The starting design is an 87-residue minibinder that lays its second and third helices against a putative phosphoribosyltransferase family protein from Synechococcales. Every structure and binding outcome here is computed, and none comes from an experiment.

The target sequence: MRVLSWAQFDQAVQQLASRFAGSAVTGVYGVPRGGLCLAVALSHAIDRPLLSAPEPSALIVDDVYETGRTLQALKAEVPQASFAVWVSKGHPDWWVAVEVAESSEWLVFPWENLELARADEQEYRASRCL

The starting binder: SEELLKLLESVLENGKDFEKFYFLAIEEAFDAGKNKSDKARKKAFQIFDKLADLMEAMEKGDIKKAKKLAEEIFKEIEELKKVAKNE

A model of the two together, with the target as the first chain:
């Protein structure tokens, strides 16, 4: 289990802001729900508007890239957009990641309930032993 | 804020200005939780989560649910401001 803090969240926002500062992105879109908090913070950090929908030159963000189904669909829809996540399970390709994690790692974001996250991990690990 | 209350009233009475309410509510929640305790920041995220629900309700045309969510979001922003004020 990797427990992520609000301090680490702030560092991730700063790293992404540095990468996209001075870029031609038109605004920031957060993939609901997990991407919204990152998107709001990043929108402020790079001084670009928060978007309610994807745009051709948007910066599209999410909390984690795991299977990537949502981000892959968005990549197909708006291929010129920039894509970033806080954590990527696996090596980044066409998206930017602040951190890389192994696919088996259980992540707890600072907005999640740690007690519920521990219970969910135990259930997940038990199901894999079947 | 008084501006967010006016937008809430427009949402509840006229069924309009949902997008304006959404963006102002995000800014107020973010500002209230910014650089505060983990507790206050988590409350701000709970408000963001409800704002995502509001947008989903709007996309589906569920105006009754959207109005209920807008009212709850306003109350939670006021509570967040009270919690953050003591920090």
């Amino acid at each position: 289990m990797r427990v992520l803090s609000w301090a680490q969240f702030d560092q991730a926002v700063q790293q992404l802001a540095s990468r996209f500062a001075g870029s031609a992105v038109t605004g920031v879109y957060g993939v609901p729900r997990g991407g919204l908090c990152l998107a709001v913070a990043l929108s402020h950090a790079i001084d670009r508007p928060l978007l309610s929908a994807p745009e051709p030159s948007a910066l599209i963000v999410d909390d984690v890239y795991e299977t990537g189904r949502t981000l892959q669909a968005l990549k197909a829809e708006v291929p010129q957009a920039s894509f970033a996540v806080w954590v990527s399970k696996g090596h980044p390709d066409w998206w930017v990641a602040v951190e890389v994690a192994e696919s088996s790692e259980w992540l707890v974001f600072p907005w999640e309930n740690l007690e519920l996250a521990r219970a969910d991990e135990q259930e997940y690990r038990a199901s894999r032993c079947l | 804020s008084e501006e967010l209350l006016k937008l809430l009233e427009s949402v509840l009475e006229n069924g309009k200005d949902f997008e304006k309410f959404y963006f102002l509510a995000i800014e107020e929640a973010f500002d209230a939780g910014k650089n505060k305790s983990d507790k206050a920041r988590k409350k701000a995220f709970q408000i963001f989560d409800k704002l995502a629900d509001l947008m989903e309700a709007m996309e589906k045309g569920d105006i009754k649910k959207a109005k209920k969510l807008a009212e709850e979001i306003f109350k939670e922003i006021e509570e967040l401001k009270k919690v953050a004020k003591n920090e």

From helix 2, the binder's F23, I26 and F30 cover a patch formed by the target's V40, A41, H44, L50 and S52, while E27 hydrogen-bonds to target H44. Helix 3 runs from the target's W6 and D10, past W111, L36 and C37, to R33, which forms salt bridges with the binder's D49, D53 and E56. Each variant is built on the best design so far, called the reference, and compared with it.

## Positions 19, 48 and 52

Binder E19 grazes target S52, F48 rests on target L36, C37 and V40, and A52 meets target R33. How should we classify E to D at position 19, F to A at position 48 and A to L at position 52, taken together?

As strongly affinity-reducing, by prediction. The variant has no reliable modelled placement on the target. Alanine may leave a hollow at 48, or leucine may crowd 52, but the effects cannot be separated.

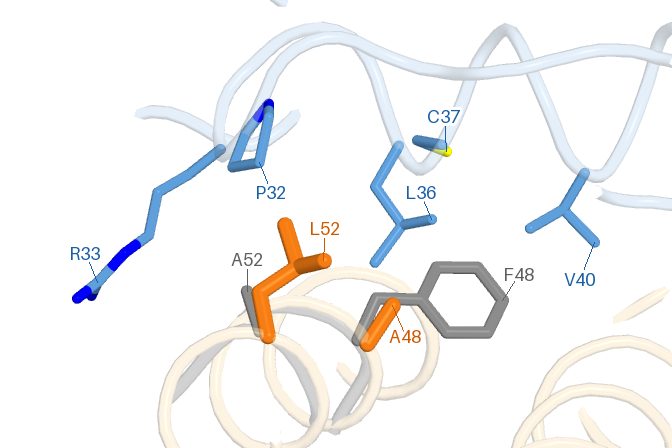
F to A at position 48 and A to L at position 52, laid onto the earlier pose near target R33, L36, C37 and V40, with old side chains gray, new ones orange and target residues blue. Dashes in these pictures mark polar contacts in a single prediction; the text follows the consensus of the predictions, so the two can differ.

## Positions 19, 30 and 45

Binder F30 covers target V40, A41 and H44, and F45 lies against target C37 and W111. Do F to A at position 30 and F to M at position 45, along with E to D at position 19 beside target S52, hurt binding?

Yes, predicted binding suffers badly, and no convincing complex emerges. Removing aromatic rings from both helices plausibly costs too much buried surface, though no single mutation can be blamed.

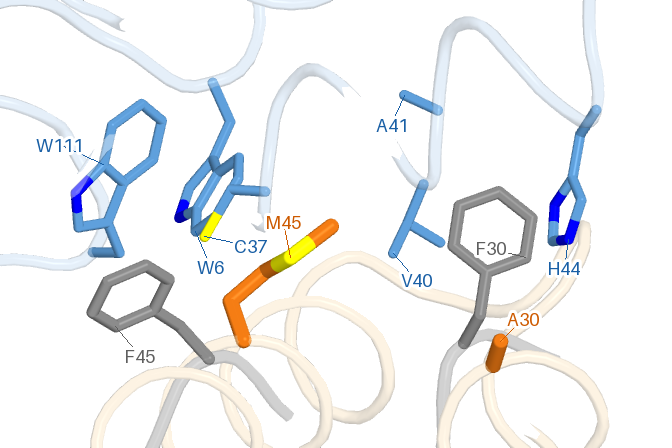
F to M at position 45 and F to A at position 30, with target C37, V40, A41, H44 and W111.

## Tyrosine at 45

Does F to Y at position 45, the binder's ring against target C37 and W111, make a tighter or a looser binder?

Neither: predicted affinity is about level with the reference, which stays. Tyrosine touches the same residues, suggesting that the ring does the work and its added hydroxyl is simply tolerated.

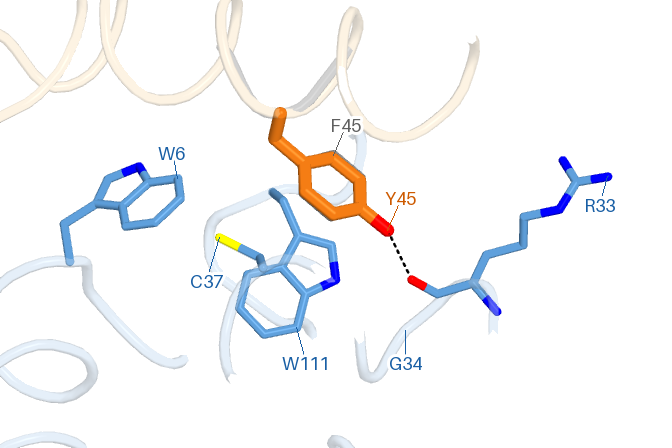
F to Y at position 45, with target W6, C37 and W111.

## Aspartate at 23

Binder F23 leans on the target's loop residues L50 and S52. Is F to D at position 23 likely to harm the interaction?

Yes, the prediction is plainly weaker. Aspartate keeps no lasting contact with the target. A short, charged side chain prefers water and is probably a poor substitute for a ring covering a leucine.

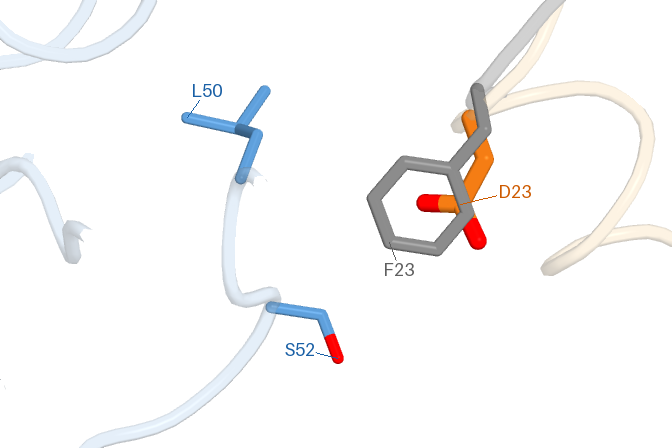
F to D at position 23, with target L50 and S52.

## Leucine at 45

Would you expect F to L at position 45, again facing target C37 and W111, to help the binder engage?

No, it is predicted to hinder engagement severely, leaving no dependable pose. Leucine is hydrophobic too, so greasiness alone seems insufficient. Given that tyrosine is tolerated, the site probably favors the breadth of an aromatic ring.

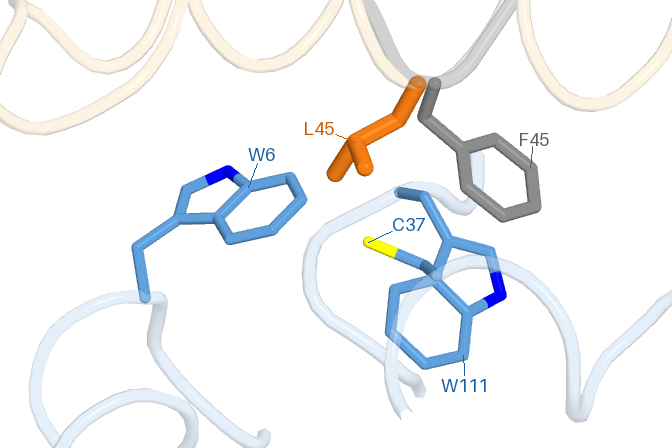
F to L at position 45, laid onto the earlier pose beside target W6, C37 and W111.

## Isoleucine at 48

Binder F48 sits on a target helix, over L36, C37 and V40. Does F to I at position 48 make the binder stickier?

Yes, much stickier in the model, and this variant becomes the reference. Isoleucine keeps the same partners. Elsewhere, binder I26 reaches target L36, Q46 hydrogen-bonds to the backbone of target W111, and D53 settles against target R33, although E56 loses its salt bridge there. The compact, branched side chain probably lets both helices seat better.

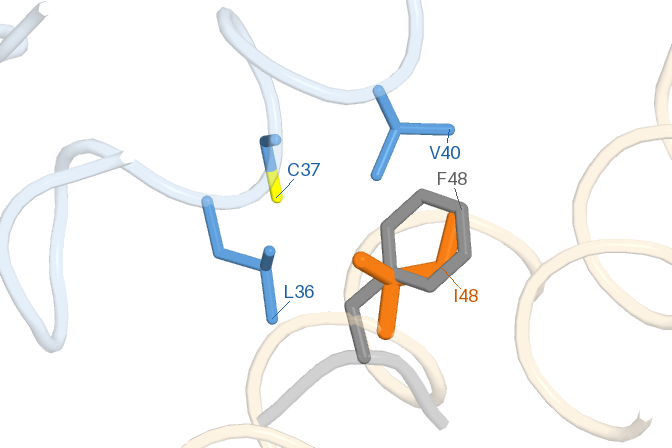
F to I at position 48, with target L36, C37 and V40.

## Positions 22, 45 and 56

In the new reference, binder Y22 touches target L36, F45 meets target W6, F9, C37 and W111, and E56 has no regular partner. Where do Y to W at position 22, F to Y at position 45 and E to L at position 56 leave affinity?

Predicted affinity plainly rises, and all three are carried forward. W22 spans target L36, L50 and S52, Y45 keeps its predecessor's contacts, and L56 and neighboring M55 reach target P32. Binder F30 slips off target A41. Since tyrosine alone was neutral earlier, the added nonpolar coverage at 22 and 56 is the likelier explanation, but neither is tested alone.

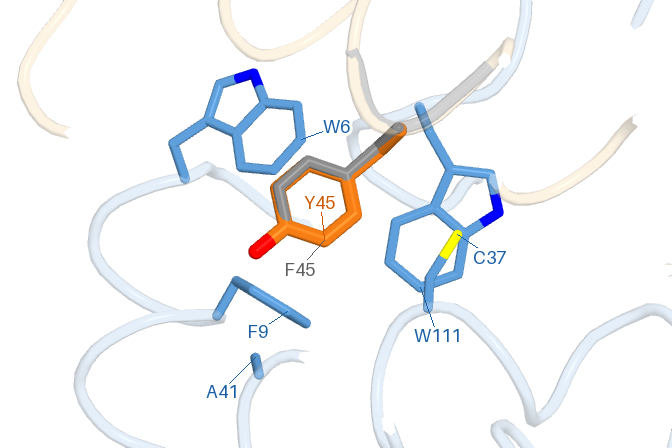
F to Y at position 45, with target W6, F9, C37 and W111.

## Phenylalanine at 48

Binder I48 contacts target L36, C37 and V40. In this new setting, does I to F at position 48 hurt binding?

Yes, computed binding drops sharply. The ring retains target C37 and V40 but misses L36, and a new contact between binder M55 and target S52 does not compensate. Isoleucine is now favored in two backgrounds, which points to a better fit of shape.

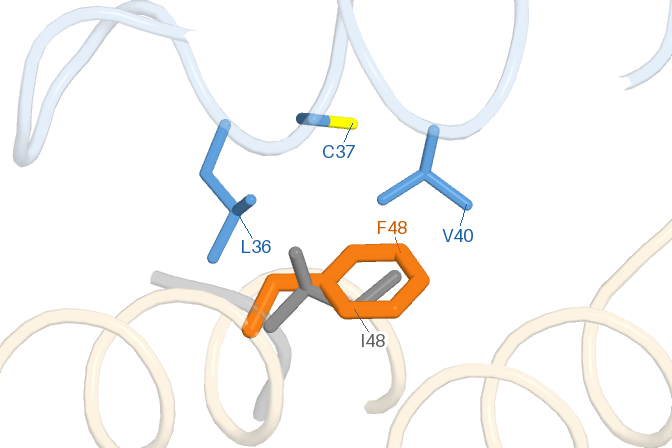
I to F at position 48, with target L36, C37 and V40.

## Methionine at 48

Is the binder tighter or looser with I to M at position 48, over that same patch of target L36, C37 and V40?

Looser, the model predicts, though the drop is smaller than with phenylalanine. Methionine touches only target C37. Nearby contacts reshuffle: binder Y45 gains a hydrogen bond to target W111 but leaves F9, and binder Q46 loses its backbone hydrogen bond. A flexible, unbranched chain apparently covers this patch less well than isoleucine.

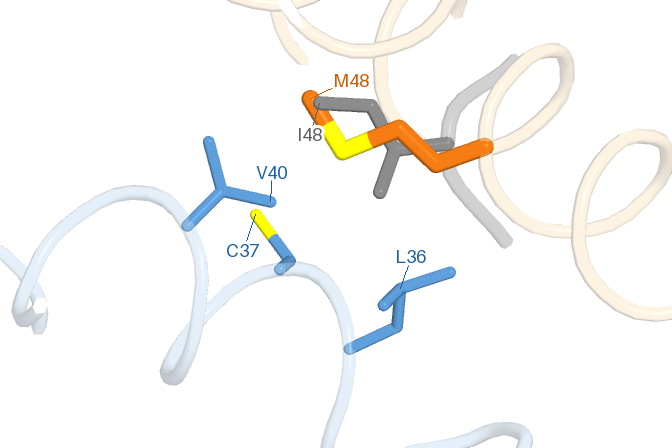
I to M at position 48, with target L36, C37 and V40.

## Valine at 38

Binder D38 lies against target W6 at one end of the interface. Is D to V at position 38 likely to damage the interaction?

No, the predicted interaction stays about the same, and the reference is kept. Valine only brushes the tryptophan, so neither the charge nor close contact seems to matter much here.

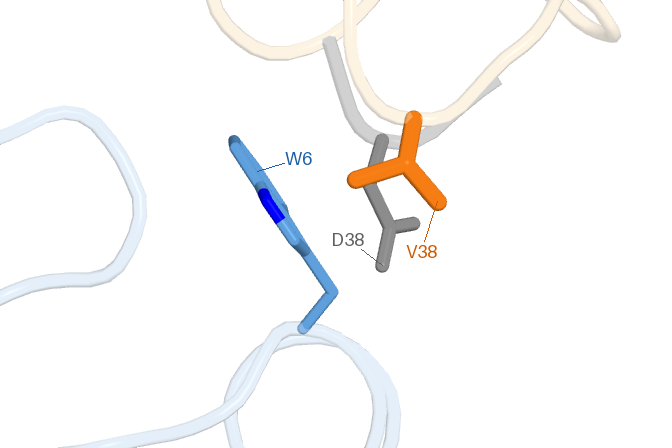
D to V at position 38, beside target W6.

## Positions 19, 30 and 52

Binder E19 now hydrogen-bonds to target S52, F30 covers target V40 and H44, and A52 nestles against target R33 and L36. Should E to D at position 19, F to N at position 30 and A to F at position 52 help engagement?

No, the model has them hindering it greatly. D19 loses hold of the target. N30 keeps target V40 and hydrogen-bonds to H44, while F52 adds target P32. However, binder W22 leaves target S52, F23 leaves target L50, and Q46 loses its hydrogen bond. Bulk at 52 may shift the binder, though the shorter acid and the missing ring could also contribute.

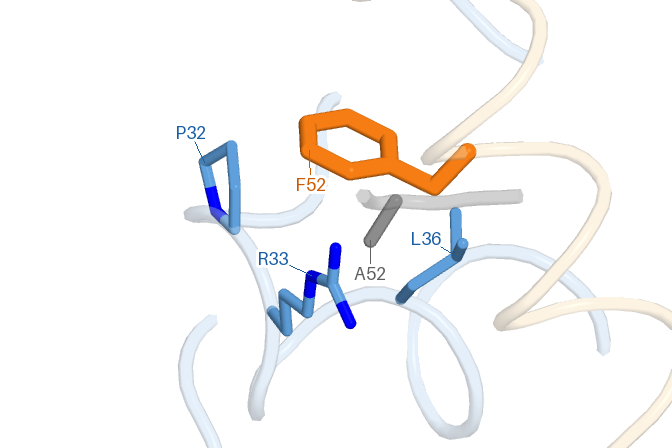
A to F at position 52, with target P32, R33 and L36.

## Methionine at 56

Binder L56 rests on target P32. Does L to M at position 56 add stickiness?

No, the two are predicted to be about equally sticky, so leucine stays. Methionine reaches target R33 as well as P32 without apparent benefit. This edge of the site seems to accept either nonpolar side chain.

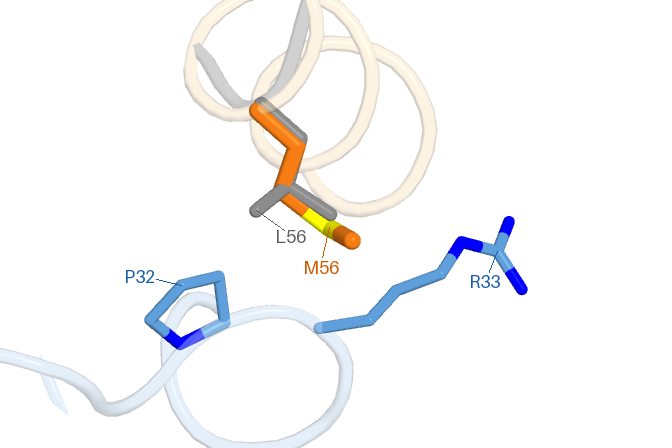
L to M at position 56, with target P32 and R33.

## Positions 19, 23 and 48

Binder E19 hydrogen-bonds to target S52, F23 covers target L50 and S52, and I48 fits over target L36, C37 and V40. What category suits E to M at position 19, F to L at position 23 and I to R at position 48?

Strongly affinity-reducing, in the prediction, with no trustworthy pose. Forcing a long, charged arginine onto a hydrophobic patch is an obvious suspect, but the variant also gives up a hydrogen-bonding group and an aromatic ring.

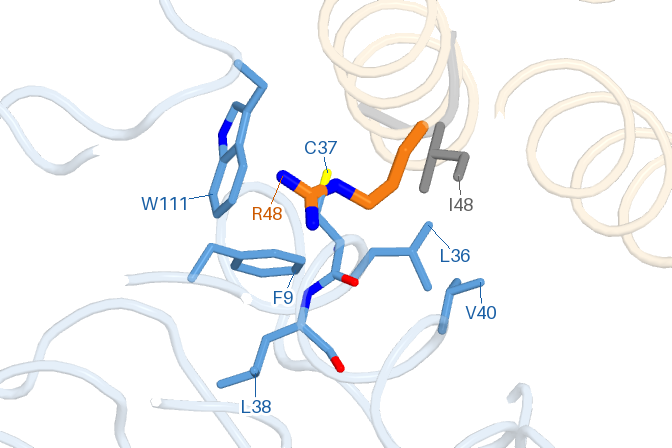
I to R at position 48, laid onto the earlier pose near target L36, C37 and V40.

## Tyrosine at 41

Binder R41 lies along target W6 and forms a salt bridge with target D10. Does R to Y at position 41 cost any binding?

Yes, predicted binding plainly suffers. Tyrosine keeps target W6 but offers D10 only a hydrogen bond. Binder E27, D38 and K42 also lose contacts, while D49 and L56 gain some. Arginine probably suits this spot because it can both lie against an aromatic ring and pair with an acid.

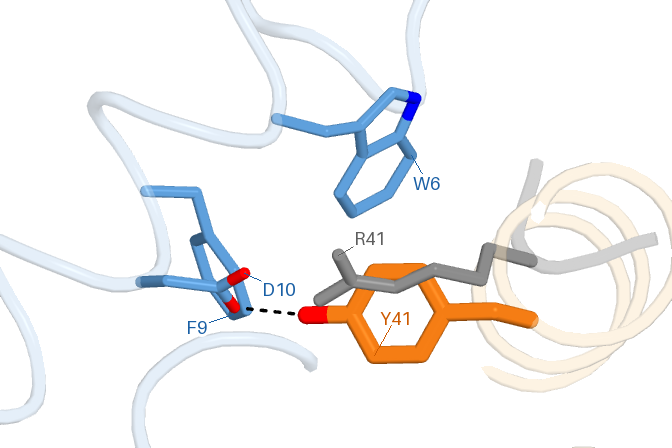
R to Y at position 41, with target W6, F9 and D10.

## Leucine at 38

Does D to L at position 38, where the binder meets target W6, tighten or loosen the complex?

Neither, as modelled affinity roughly matches the reference, and aspartate remains. Leucine does rest on the tryptophan. With aspartate, valine and leucine faring alike, this looks like a permissive position on the rim.

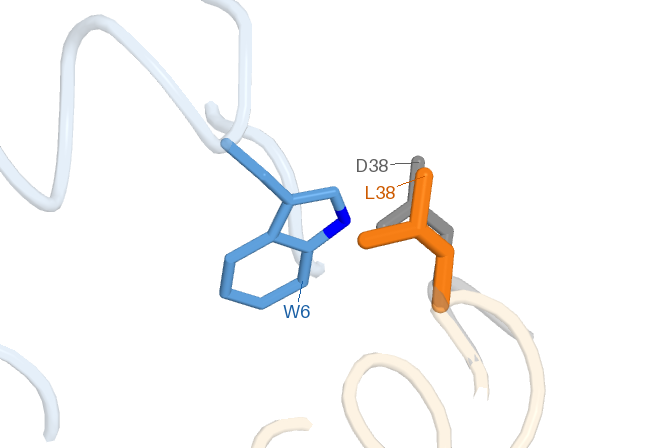
D to L at position 38, beside target W6.

## Positions 27, 42 and 52

Binder E27 hydrogen-bonds to target H44, K42 lies on target W111 and hydrogen-bonds to the E112 backbone, and A52 meets target R33 and L36. Are E to A at position 27, K to L at position 42 and A to Y at position 52 likely to hurt?

Yes, the predicted loss is large. A27 hardly reaches target H44, and L42 keeps W111 without the backbone bond. Y52 adds target P32 and F30 regains target A41, but binder E19, W22 and F23 each lose a contact. The pattern resembles the F52 variant and hints at crowding, although the missing hydrogen bonds may matter as much.

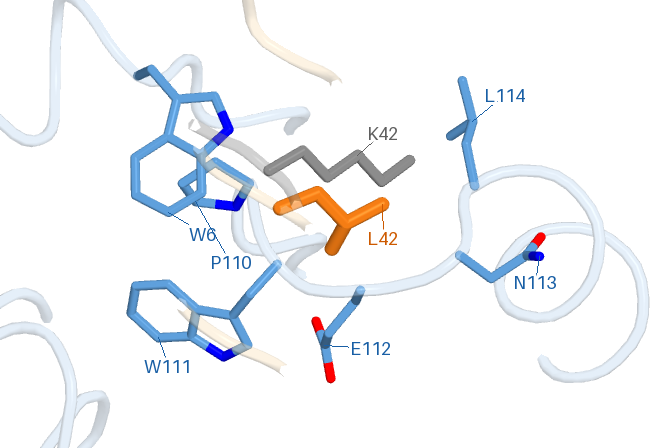
K to L at position 42, with target W111, E112 and N113.

## Leucine at 49

Binder D49 forms a salt bridge with target R33. Would you expect D to L at position 49 to help engagement?

Yes, it is predicted to give a clear gain, and it joins the reference. Leucine lies against target R33, C37 and W111, and binder F30 recovers target A41. Covering this largely nonpolar surface is probably worth more than the salt bridge, particularly with binder D53 still available to pair with the arginine.

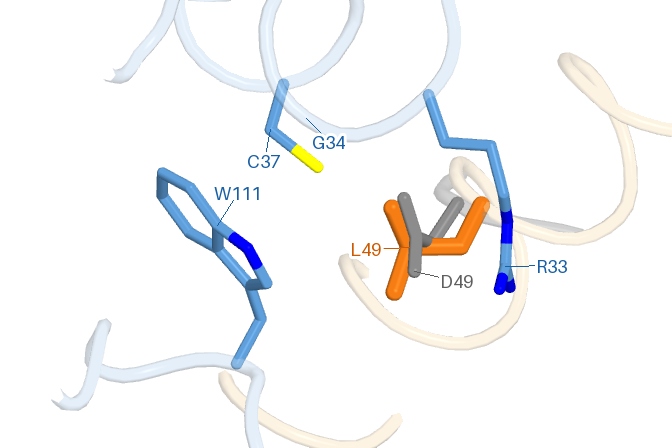
D to L at position 49, with target R33, C37 and W111.

## Valine at 45

Binder Y45 reaches target W6, F9, C37 and W111. Does Y to V at position 45 make for a stickier binder?

No, it is plainly less sticky in the model. Valine falls short of target F9. Binder I48 also loses target V40, L49 loses W111, and A52 loses L36. As with leucine earlier, the likely problem is the missing ring, which seems to help seat its neighbors too.

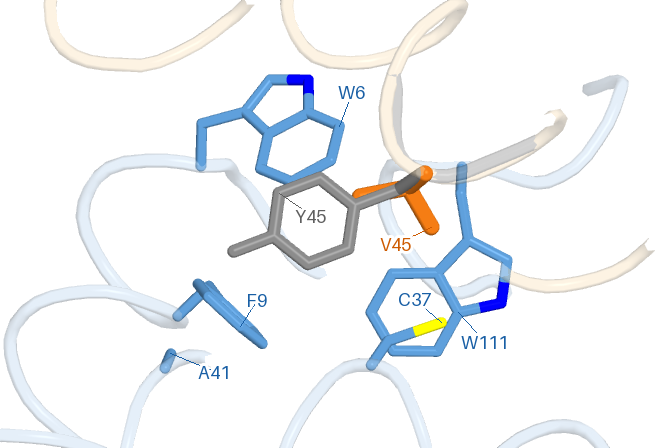
Y to V at position 45, with target W6, F9, C37 and W111.

## Positions 27, 41 and 55

Binder E27 hydrogen-bonds to target H44, R41 engages target W6 and D10, and M55 touches target S52. How should we classify E to V at position 27, R to N at position 41 and M to L at position 55?

As strongly affinity-reducing, according to the prediction. V27 has no lasting contact, N41 loses the salt bridge and only skims target W6, and L55 just grazes target S52. Binder K42 picks up target W6, while I26 leaves target L36. The lost polar contacts are plausible causes, but their shares are unknown.

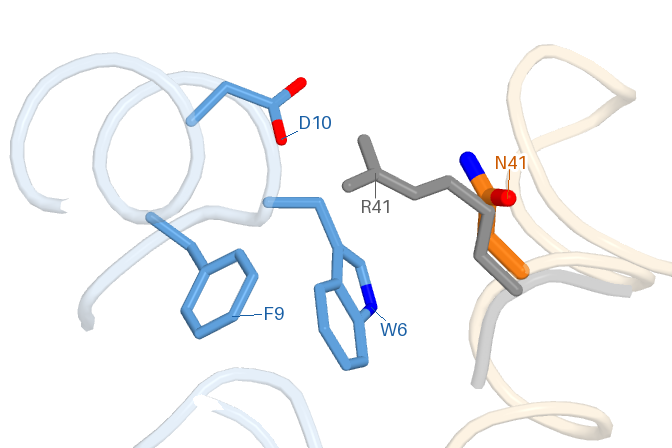
R to N at position 41, with target W6, F9 and D10.

## What this target wants

The best design overall carries Y to W at position 22, F to Y at position 45, F to I at position 48, D to L at position 49 and E to L at position 56. It is predicted to bind far better than the start, with a confidently modelled interface.

Its sequence: SEELLKLLESVLENGKDFEKFWFLAIEEAFDAGKNKSDKARKKAYQIILKLADLMLAMEKGDIKKAKKLAEEIFKEIEELKKVAKNE

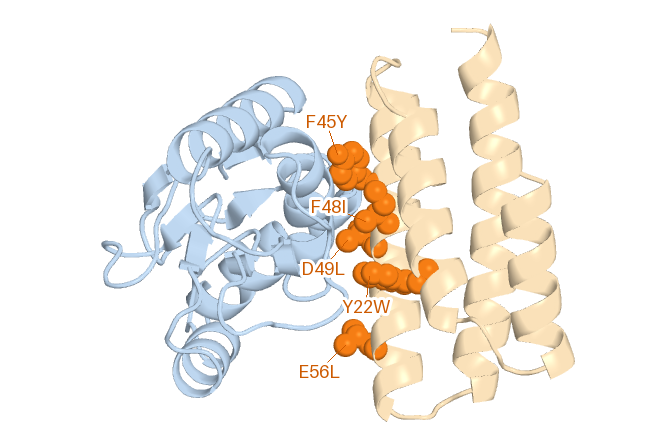
The whole final complex, with the target pale blue, the binder pale orange and the side chains that differ from the start as orange spheres.

The predictions favor a well-fitted hydrophobic center on binder helix 3: an aromatic ring at 45 against target W6, F9, C37 and W111, isoleucine at 48 over target L36, C37 and V40, and leucine at 49 between target R33 and W111. On helix 2, they favor keeping F23 on target L50. Binder F30 and the added W22 and L56 extend the nonpolar coverage, though their support comes from combined mutations.

Around that center, the predictions favor binder R41 paired with target D10. Keeping the hydrogen bonds of binder E19, E27 and K42, and a small alanine at 52, also looks prudent, although none is tested alone. Position 38 is forgiving, and 56 accepts leucine or methionine. The choices to avoid, as modelled, are a non-aromatic residue at 45, phenylalanine or methionine at 48, aspartate at 23 and tyrosine at 41.